Biochemist: The binder covers a surface of helices, strands and loops on a restriction endonuclease from Enterococcus. The target sequence is MSKLLKKSELLKVLQISNTVFKNLNLEIFSHNGLFDLDEVVNYRQKNNRELIQELKLNTEYKNKEICTASKCSTQGGMRRFHYTNTLVLFSNQMNFGKREIVYGDYWENNSLYYTGMGLSGDQSIDEKQNKILANSLTNYVDVYLFETQKDANHLYRGRVMLVGEPFAVYENDQNGRSRIVYKFPLELTQ

The starting design, a 64-residue minibinder, is MTSKEKREQYLRFQALQVKIEMFVLDRRVEKRGDKKMTPKEEIIKENLEYEKRVYESKGFSFDE

Here is the predicted structure of the unmutated complex.
Amino acid sequence: MSKLLKKSELLKVLQISNTVFKNLNLEIFSHNGLFDLDEVVNYRQKNNRELIQELKLNTEYKNKEICTASKCSTQGGMRRFHYTNTLVLFSNQMNFGKREIVYGDYWENNSLYYTGMGLSGDQSIDEKQNKILANSLTNYVDVYLFETQKDANHLYRGRVMLVGEPFAVYENDQNGRSRIVYKFPLELTQ
Amino acid sequence: MTSKEKREQYLRFQALQVKIEMFVLDRRVEKRGDKKMTPKEEIIKENLEYEKRVYESKGFSFDE
Repeated sequence: MSKLLKKSELLKVLQISNTVFKNLNLEIFSHNGLFDLDEVVNYRQKNNRELIQELKLNTEYKNKEICTASKCSTQGGMRRFHYTNTLVLFSNQMNFGKREIVYGDYWENNSLYYTGMGLSGDQSIDEKQNKILANSLTNYVDVYLFETQKDANHLYRGRVMLVGEPFAVYENDQNGRSRIVYKFPLELTQ
Repeated sequence: MTSKEKREQYLRFQALQVKIEMFVLDRRVEKRGDKKMTPKEEIIKENLEYEKRVYESKGFSFDE
């Protein structure tokens, strides 16, 4: 049986700040101000990373396998899982080797410049998943990257983190109309 | 906070996640009493050990 801990003891054992405690929503495990360490850690393991930890880096997976492992939605380039602080990104790499990029993410050195959510018209940095990714460092959002291949399988690249300010650029949409998109500079952390 | 400080704090948080997940896995196996990992648990352990090495290379300590 685990010993119950005061909040201050829990923070010390986990080596986290009060800010991290709040961002992880650990207060839900309070039993009159006391916490069971096993309960806290088992909850996080079950709901956040255990299934995705069954995936191997640089290995291709089908969409169904990814949705099962990450518990995310089945569609979209940025997918969130409602009960965890997680985004799953899909970068379409089908245009590798072509210089005429109408859309798309690109690698420069060790950074992926990921294109924001929104298929037509100007994108907004304040919309849904764009806002979540833009604030991911301060909100401790776990971000995972898959690269969609030509056969529609997805290469698992692991965790990424924002390494620069998102910035606006003009790109053409699928109808050849210029519009504002946001690029999110990301680097692998795994 | 500077951008560098935000990234460092974020990485420290992610390294802590790995430490907690390794602790949880070990306790789960210990509580079963036979101390044998399932095949899925072995894969998870291998992935966590890999992440641990990555964070150690960035200067994070996992020693007690």

Structural biologist: It lays two helices across that surface. All structures and effects here are computed, with no experimental confirmation. Each mutant is compared with the template, the best design so far.

Biochemist: Is the L48G mutant a weaker or stronger partner for the target?

Structural biologist: Much weaker, by prediction. L48, in helix 2, only grazes target Q53, yet the mutant finds no reliable placement. Flexible glycine may destabilize the helix.

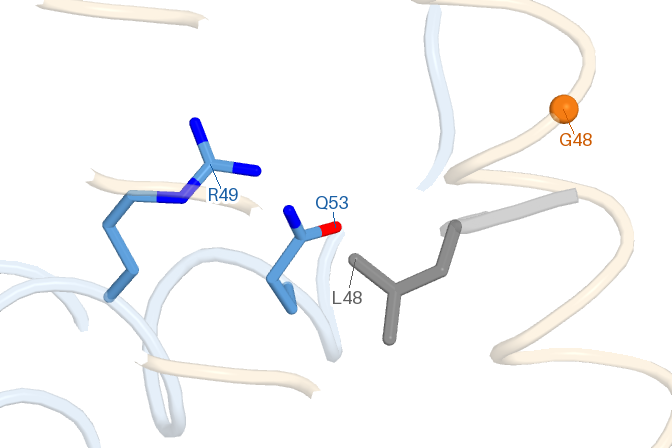
L48G on the template's pose near target R49 and Q53, with the old side chain gray, the new orange and target residues blue. Throughout, dashed lines are the polar contacts of just the one model drawn; the discussion ignores those that don't recur across predictions.

Biochemist: Evaluate the effect of L16V on affinity.

Structural biologist: No discernible effect is predicted. In helix 1, leucine rests against target Q15 and I16, while the shorter valine just brushes target L24. Those leucine contacts seem dispensable.

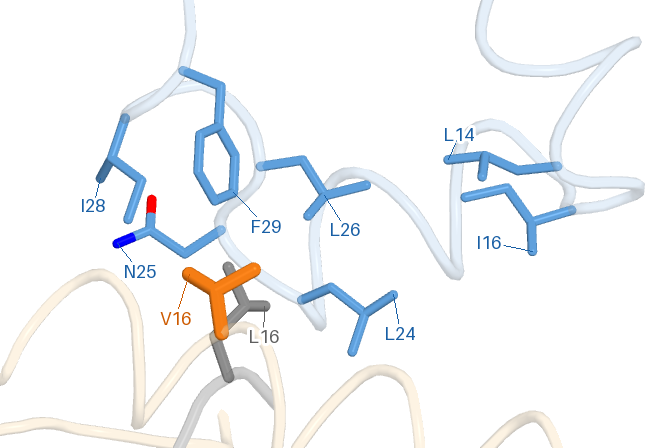
L16V with target L14, I16 and L24.

Biochemist: What's the verdict on Q14R?

Structural biologist: Unfavorable, with weaker predicted binding. Q14, in helix 1, hydrogen-bonds to target D142 and R159. Arginine forms a salt bridge with D142 but brings positive charge beside R159. That repulsion may outweigh the bridge and the hydrogen bonds gained elsewhere.

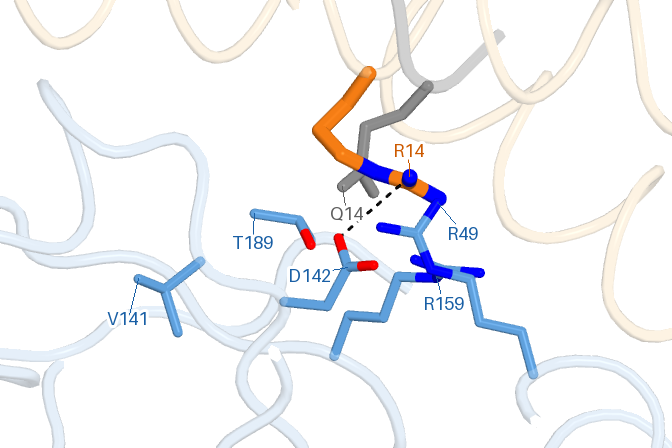
Q14R with target D142 and R159.

Biochemist: Is binding diminished in the N47E mutant?

Structural biologist: Yes, greatly, in the prediction. N47, in helix 2, hydrogen-bonds to the backbone of target Q53 and L55; with glutamate, no dependable complex emerges. Glutamate is longer and cannot donate hydrogen bonds as the amide does, which may be why.

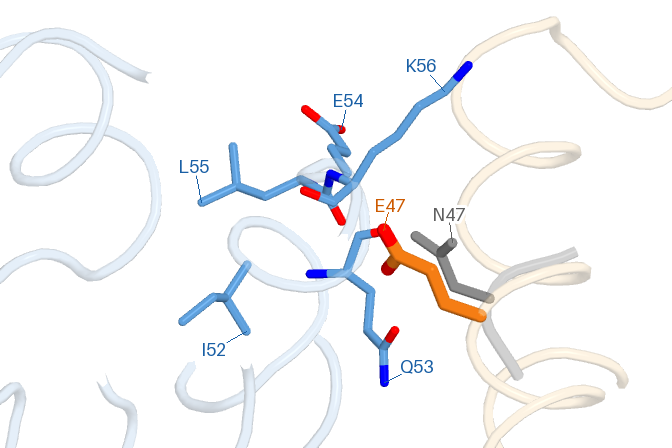
N47E on the template's pose near target Q53 and L55.

Biochemist: Does F13Y disrupt association with the target?

Structural biologist: Yes, severely, as modelled. F13, in helix 1, sits against target V20, L24 and Y140, and the mutant's placement is uncertain. In this template, that largely hydrophobic pocket may not accommodate a hydroxyl.

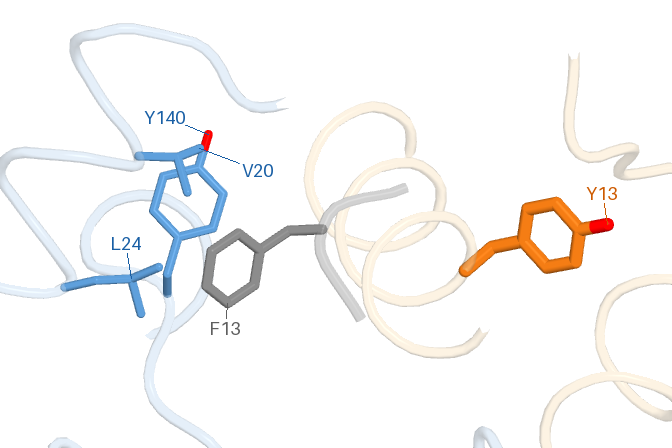
F13Y on the template's pose near target V20, L24 and Y140.

Biochemist: Rank F13I against the template: which binds more strongly?

Structural biologist: The template is predicted to, by far. Isoleucine gives no credible arrangement despite being hydrophobic, so the contact with target V20, L24 and Y140 probably depends on the ring's shape.

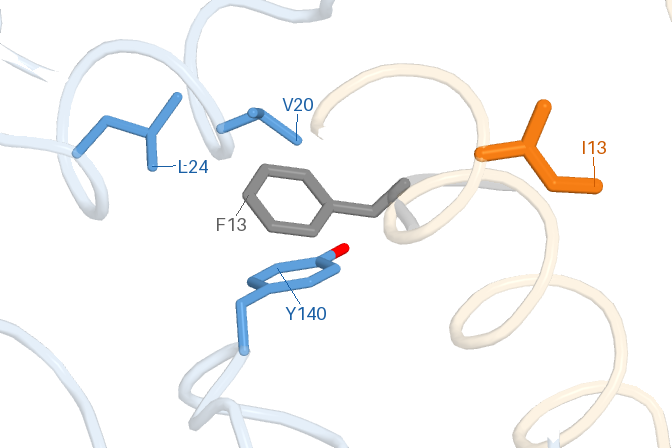
F13I on the template's pose near target V20, L24 and Y140.

Biochemist: Is Q9A a weaker or stronger partner?

Structural biologist: Much weaker, the prediction says. Q9, in helix 1, both leans on and hydrogen-bonds to target Y140. Alanine is presumably too short for either, and the binder has no clear position.

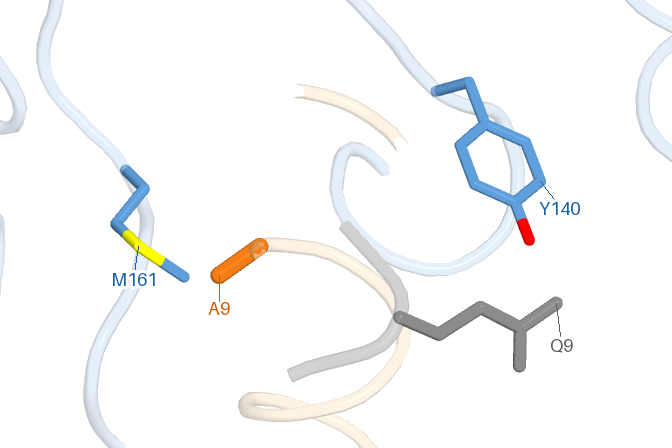
Q9A on the template's pose near target Y140 and M161.

Biochemist: How does L48F affect affinity?

Structural biologist: Predicted affinity falls steeply, with no trustworthy complex. Leucine's faint contact with target Q53 doesn't explain that. Since both glycine and phenylalanine fare badly, leucine's size may suit the binder's own packing.

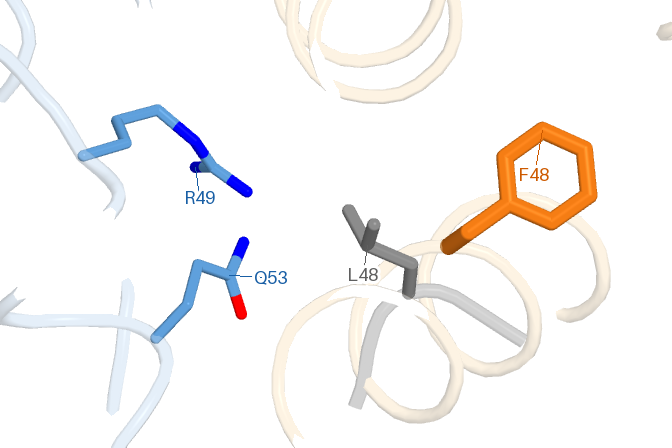
L48F on the template's pose near target R49 and Q53.

Biochemist: And the verdict on I44R?

Structural biologist: Favorable: predicted binding improves. In helix 2, isoleucine touches target Q53 and E54. Arginine lies against target E50 and Q53, and its backbone hydrogen-bonds to that of Q53. A long, positive side chain plausibly suits this acidic patch. The binder also shifts, bringing S3 to target E165, F13 to target V41 and Q14 to target R49. This becomes the template.

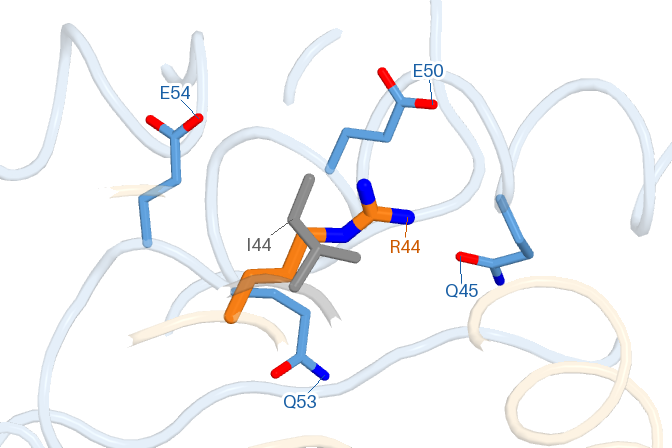
I44R with target E50, Q53 and E54.

Biochemist: Is binding diminished with E21D?

Structural biologist: No, it is predicted to be enhanced. E21, in helix 1, forms a salt bridge with target R49. Aspartate keeps that bridge and adds packing and a hydrogen bond with target Q53, so the shorter acid seems better placed. The template now carries I44R and E21D.

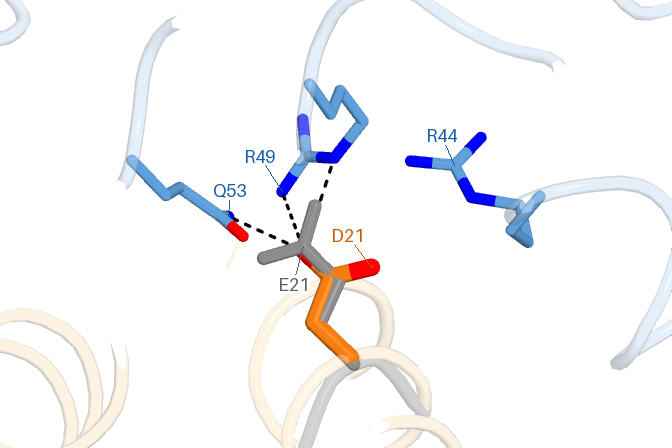
E21D with target R49 and Q53, the old binder overlaid on the new pose.

Biochemist: Does L48S disrupt association?

Structural biologist: Yes, badly, in the model. L48 now rests on target Q53, and small, polar serine leaves the binder without a convincing placement. This again suggests a need for leucine's particular hydrophobic bulk.

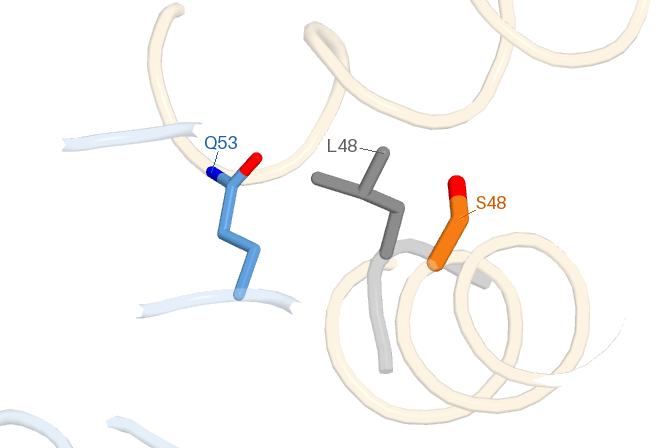
L48S on the template's pose near target Q53.

Biochemist: Which binds more strongly, Y50D or the template?

Structural biologist: The mutant, by prediction. Y50, in helix 2, contacts target L57 and Q190; aspartate keeps only Q190. Meanwhile binder E46 gains a salt bridge with target K56, and N47 and Q14 gain hydrogen bonds to target Q190 and R159, respectively. Removing the ring may let these neighbors settle closer. Y50D joins the template.

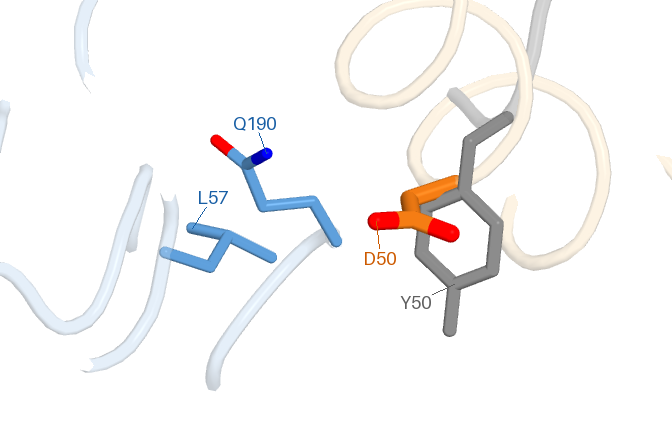
Y50D with target L57 and Q190.

Biochemist: Is the reversion R44I a weaker or stronger partner?

Structural biologist: Far weaker, as computed. Isoleucine touches target E50, Q53 and E54, but arginine's hydrogen bonds to Q53 disappear, and binder N47 and D50 lose target Q190. New packing along helix 1 evidently doesn't compensate, so R44 stays.

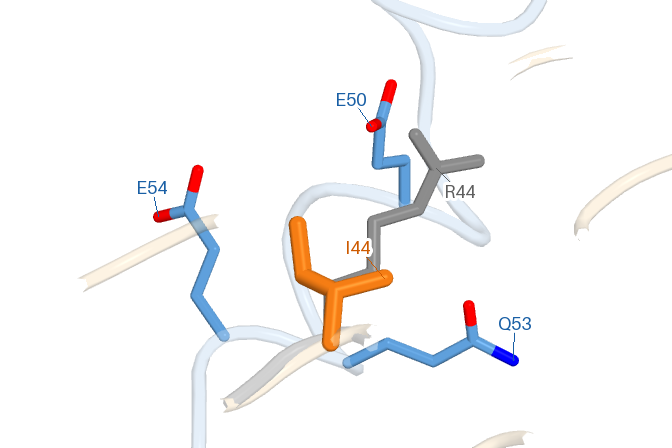
R44I with target E50, Q53 and E54, the old binder overlaid on the new pose.

Biochemist: Evaluate F13Y in this template.

Structural biologist: Predicted affinity is about unchanged. F13 now contacts target D38, V41 and Y140. Tyrosine keeps only Y140, while binder R44 gains a salt bridge with target E50. The ring's altered surroundings may explain why a hydroxyl is now tolerated. The template keeps F13.

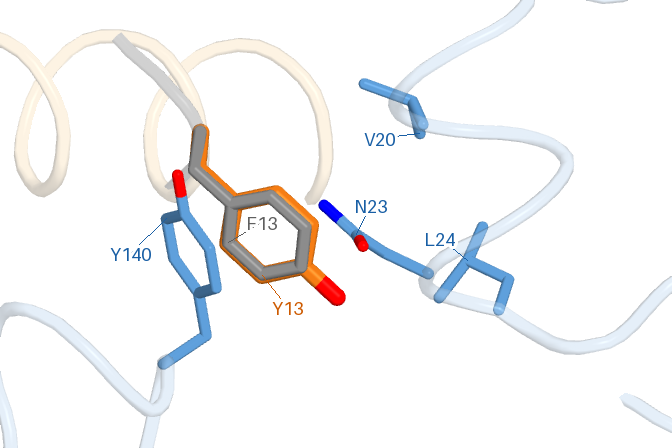
F13Y with target V20, L24 and Y140, the old binder overlaid on the new pose.

Biochemist: What's the verdict on V54S?

Structural biologist: Unfavorable, with binding expected to weaken. V54, in helix 2, nestles against target T189 and Q190. Serine instead hydrogen-bonds to the T189 backbone, while binder E46 loses target K56, and N47 and D50 lose Q190. Valine's packing probably steadies this stretch.

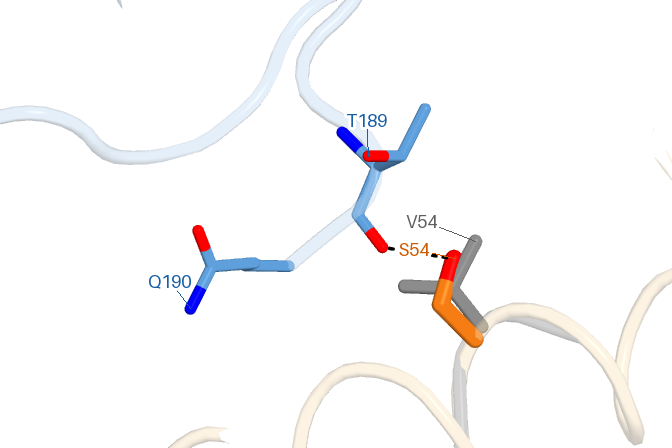
V54S with target T189 and Q190.

Biochemist: Is binding diminished with N47Q?

Structural biologist: Yes, sharply, by prediction. Asparagine hydrogen-bonds to target Q190 and the backbone of target Q53 and L55; glutamine keeps only L55. Binder I43 and R44 also lose packing, despite gains elsewhere. Glutamine shares glutamate's extra length, so reach seems to matter even with the amide retained.

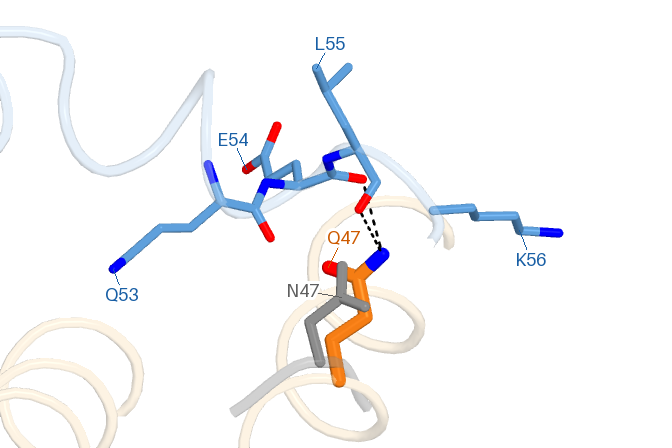
N47Q with target Q53 and L55, the old binder overlaid on the new pose.

Biochemist: Does K40R disrupt association?

Structural biologist: No, modelled association is essentially unaffected. K40, in helix 2, touches target E54, and arginine adds a salt bridge to it. Competition from water may make that bridge worth little. K40 stays.

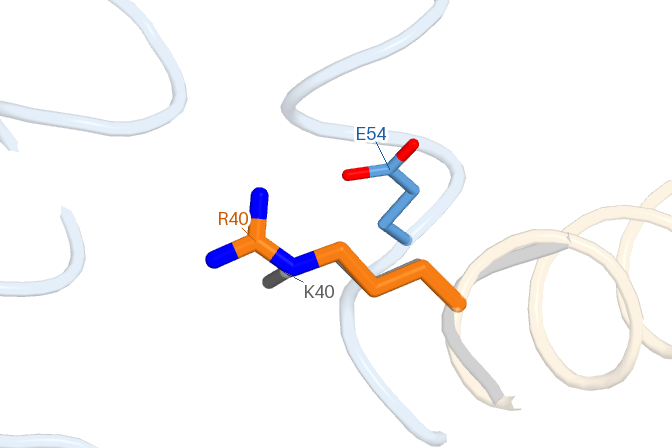
K40R with target E54, the old binder overlaid on the new pose.

Biochemist: Rank Y10I against the template.

Structural biologist: The template is predicted to bind far more strongly. Y10, in helix 1, fits among target S136, L137, Y140, V141 and M161, hydrogen-bonding to the V141 backbone. Isoleucine retains only L137, Y140 and M161. The binder shifts, Q9 loses its packing on target Y140, and Q14 its hydrogen bonds to target D142 and R159. Tyrosine's ring and hydroxyl likely anchor this helix.

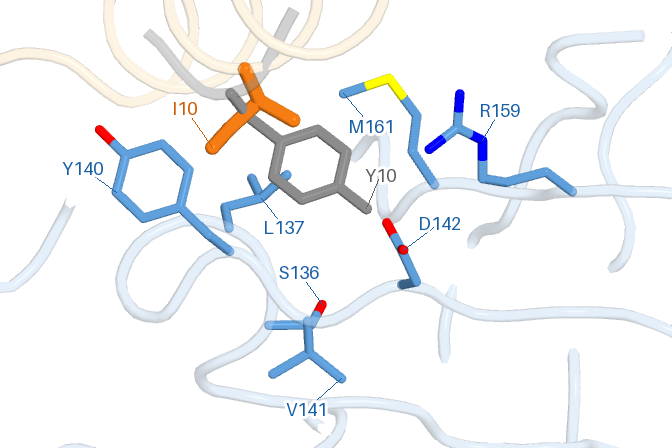
Y10I with target S136, L137, Y140, V141 and M161.

Biochemist: Which design is best overall?

Structural biologist: The one carrying E21D, I44R and Y50D, with a confidently modelled interface and far better predicted binding than the start. Its sequence is MTSKEKREQYLRFQALQVKIDMFVLDRRVEKRGDKKMTPKEEIRKENLEDEKRVYESKGFSFDE

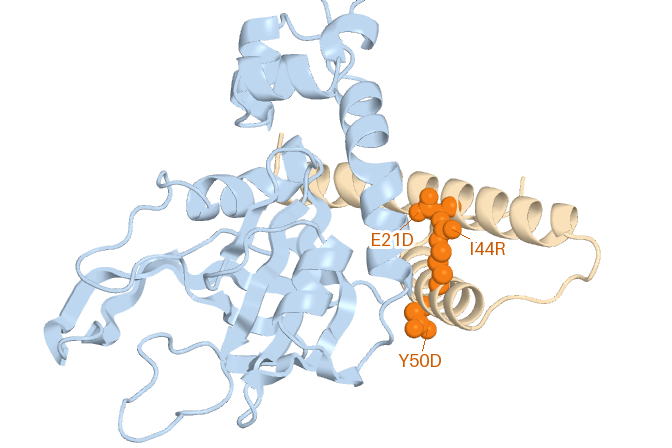
The final complex, with the target pale blue, the binder pale orange and the mutated side chains as orange spheres.

Biochemist: So what does this target want from a binder?

Structural biologist: On helix 1, the predictions favor tyrosine at 10 to reach the target's V141 backbone, glutamine at 9 and an aromatic ring at 13 against target Y140, neutral glutamine at 14 between target D142 and R159, and a short acid at 21 for target R49 and Q53.

On helix 2, they favor arginine at 44 by target E50 and Q53, asparagine at 47 for the target's backbone, leucine at 48, and aspartate at 50 and valine at 54 against target Q190. Positions 16 and 40 tolerate the conservative swaps tried.

They argue against positive charge beside target R159, isoleucine in place of either ring or R44, lengthening N47, trimming Q9, replacing L48, and trading V54's packing for a hydrogen bond.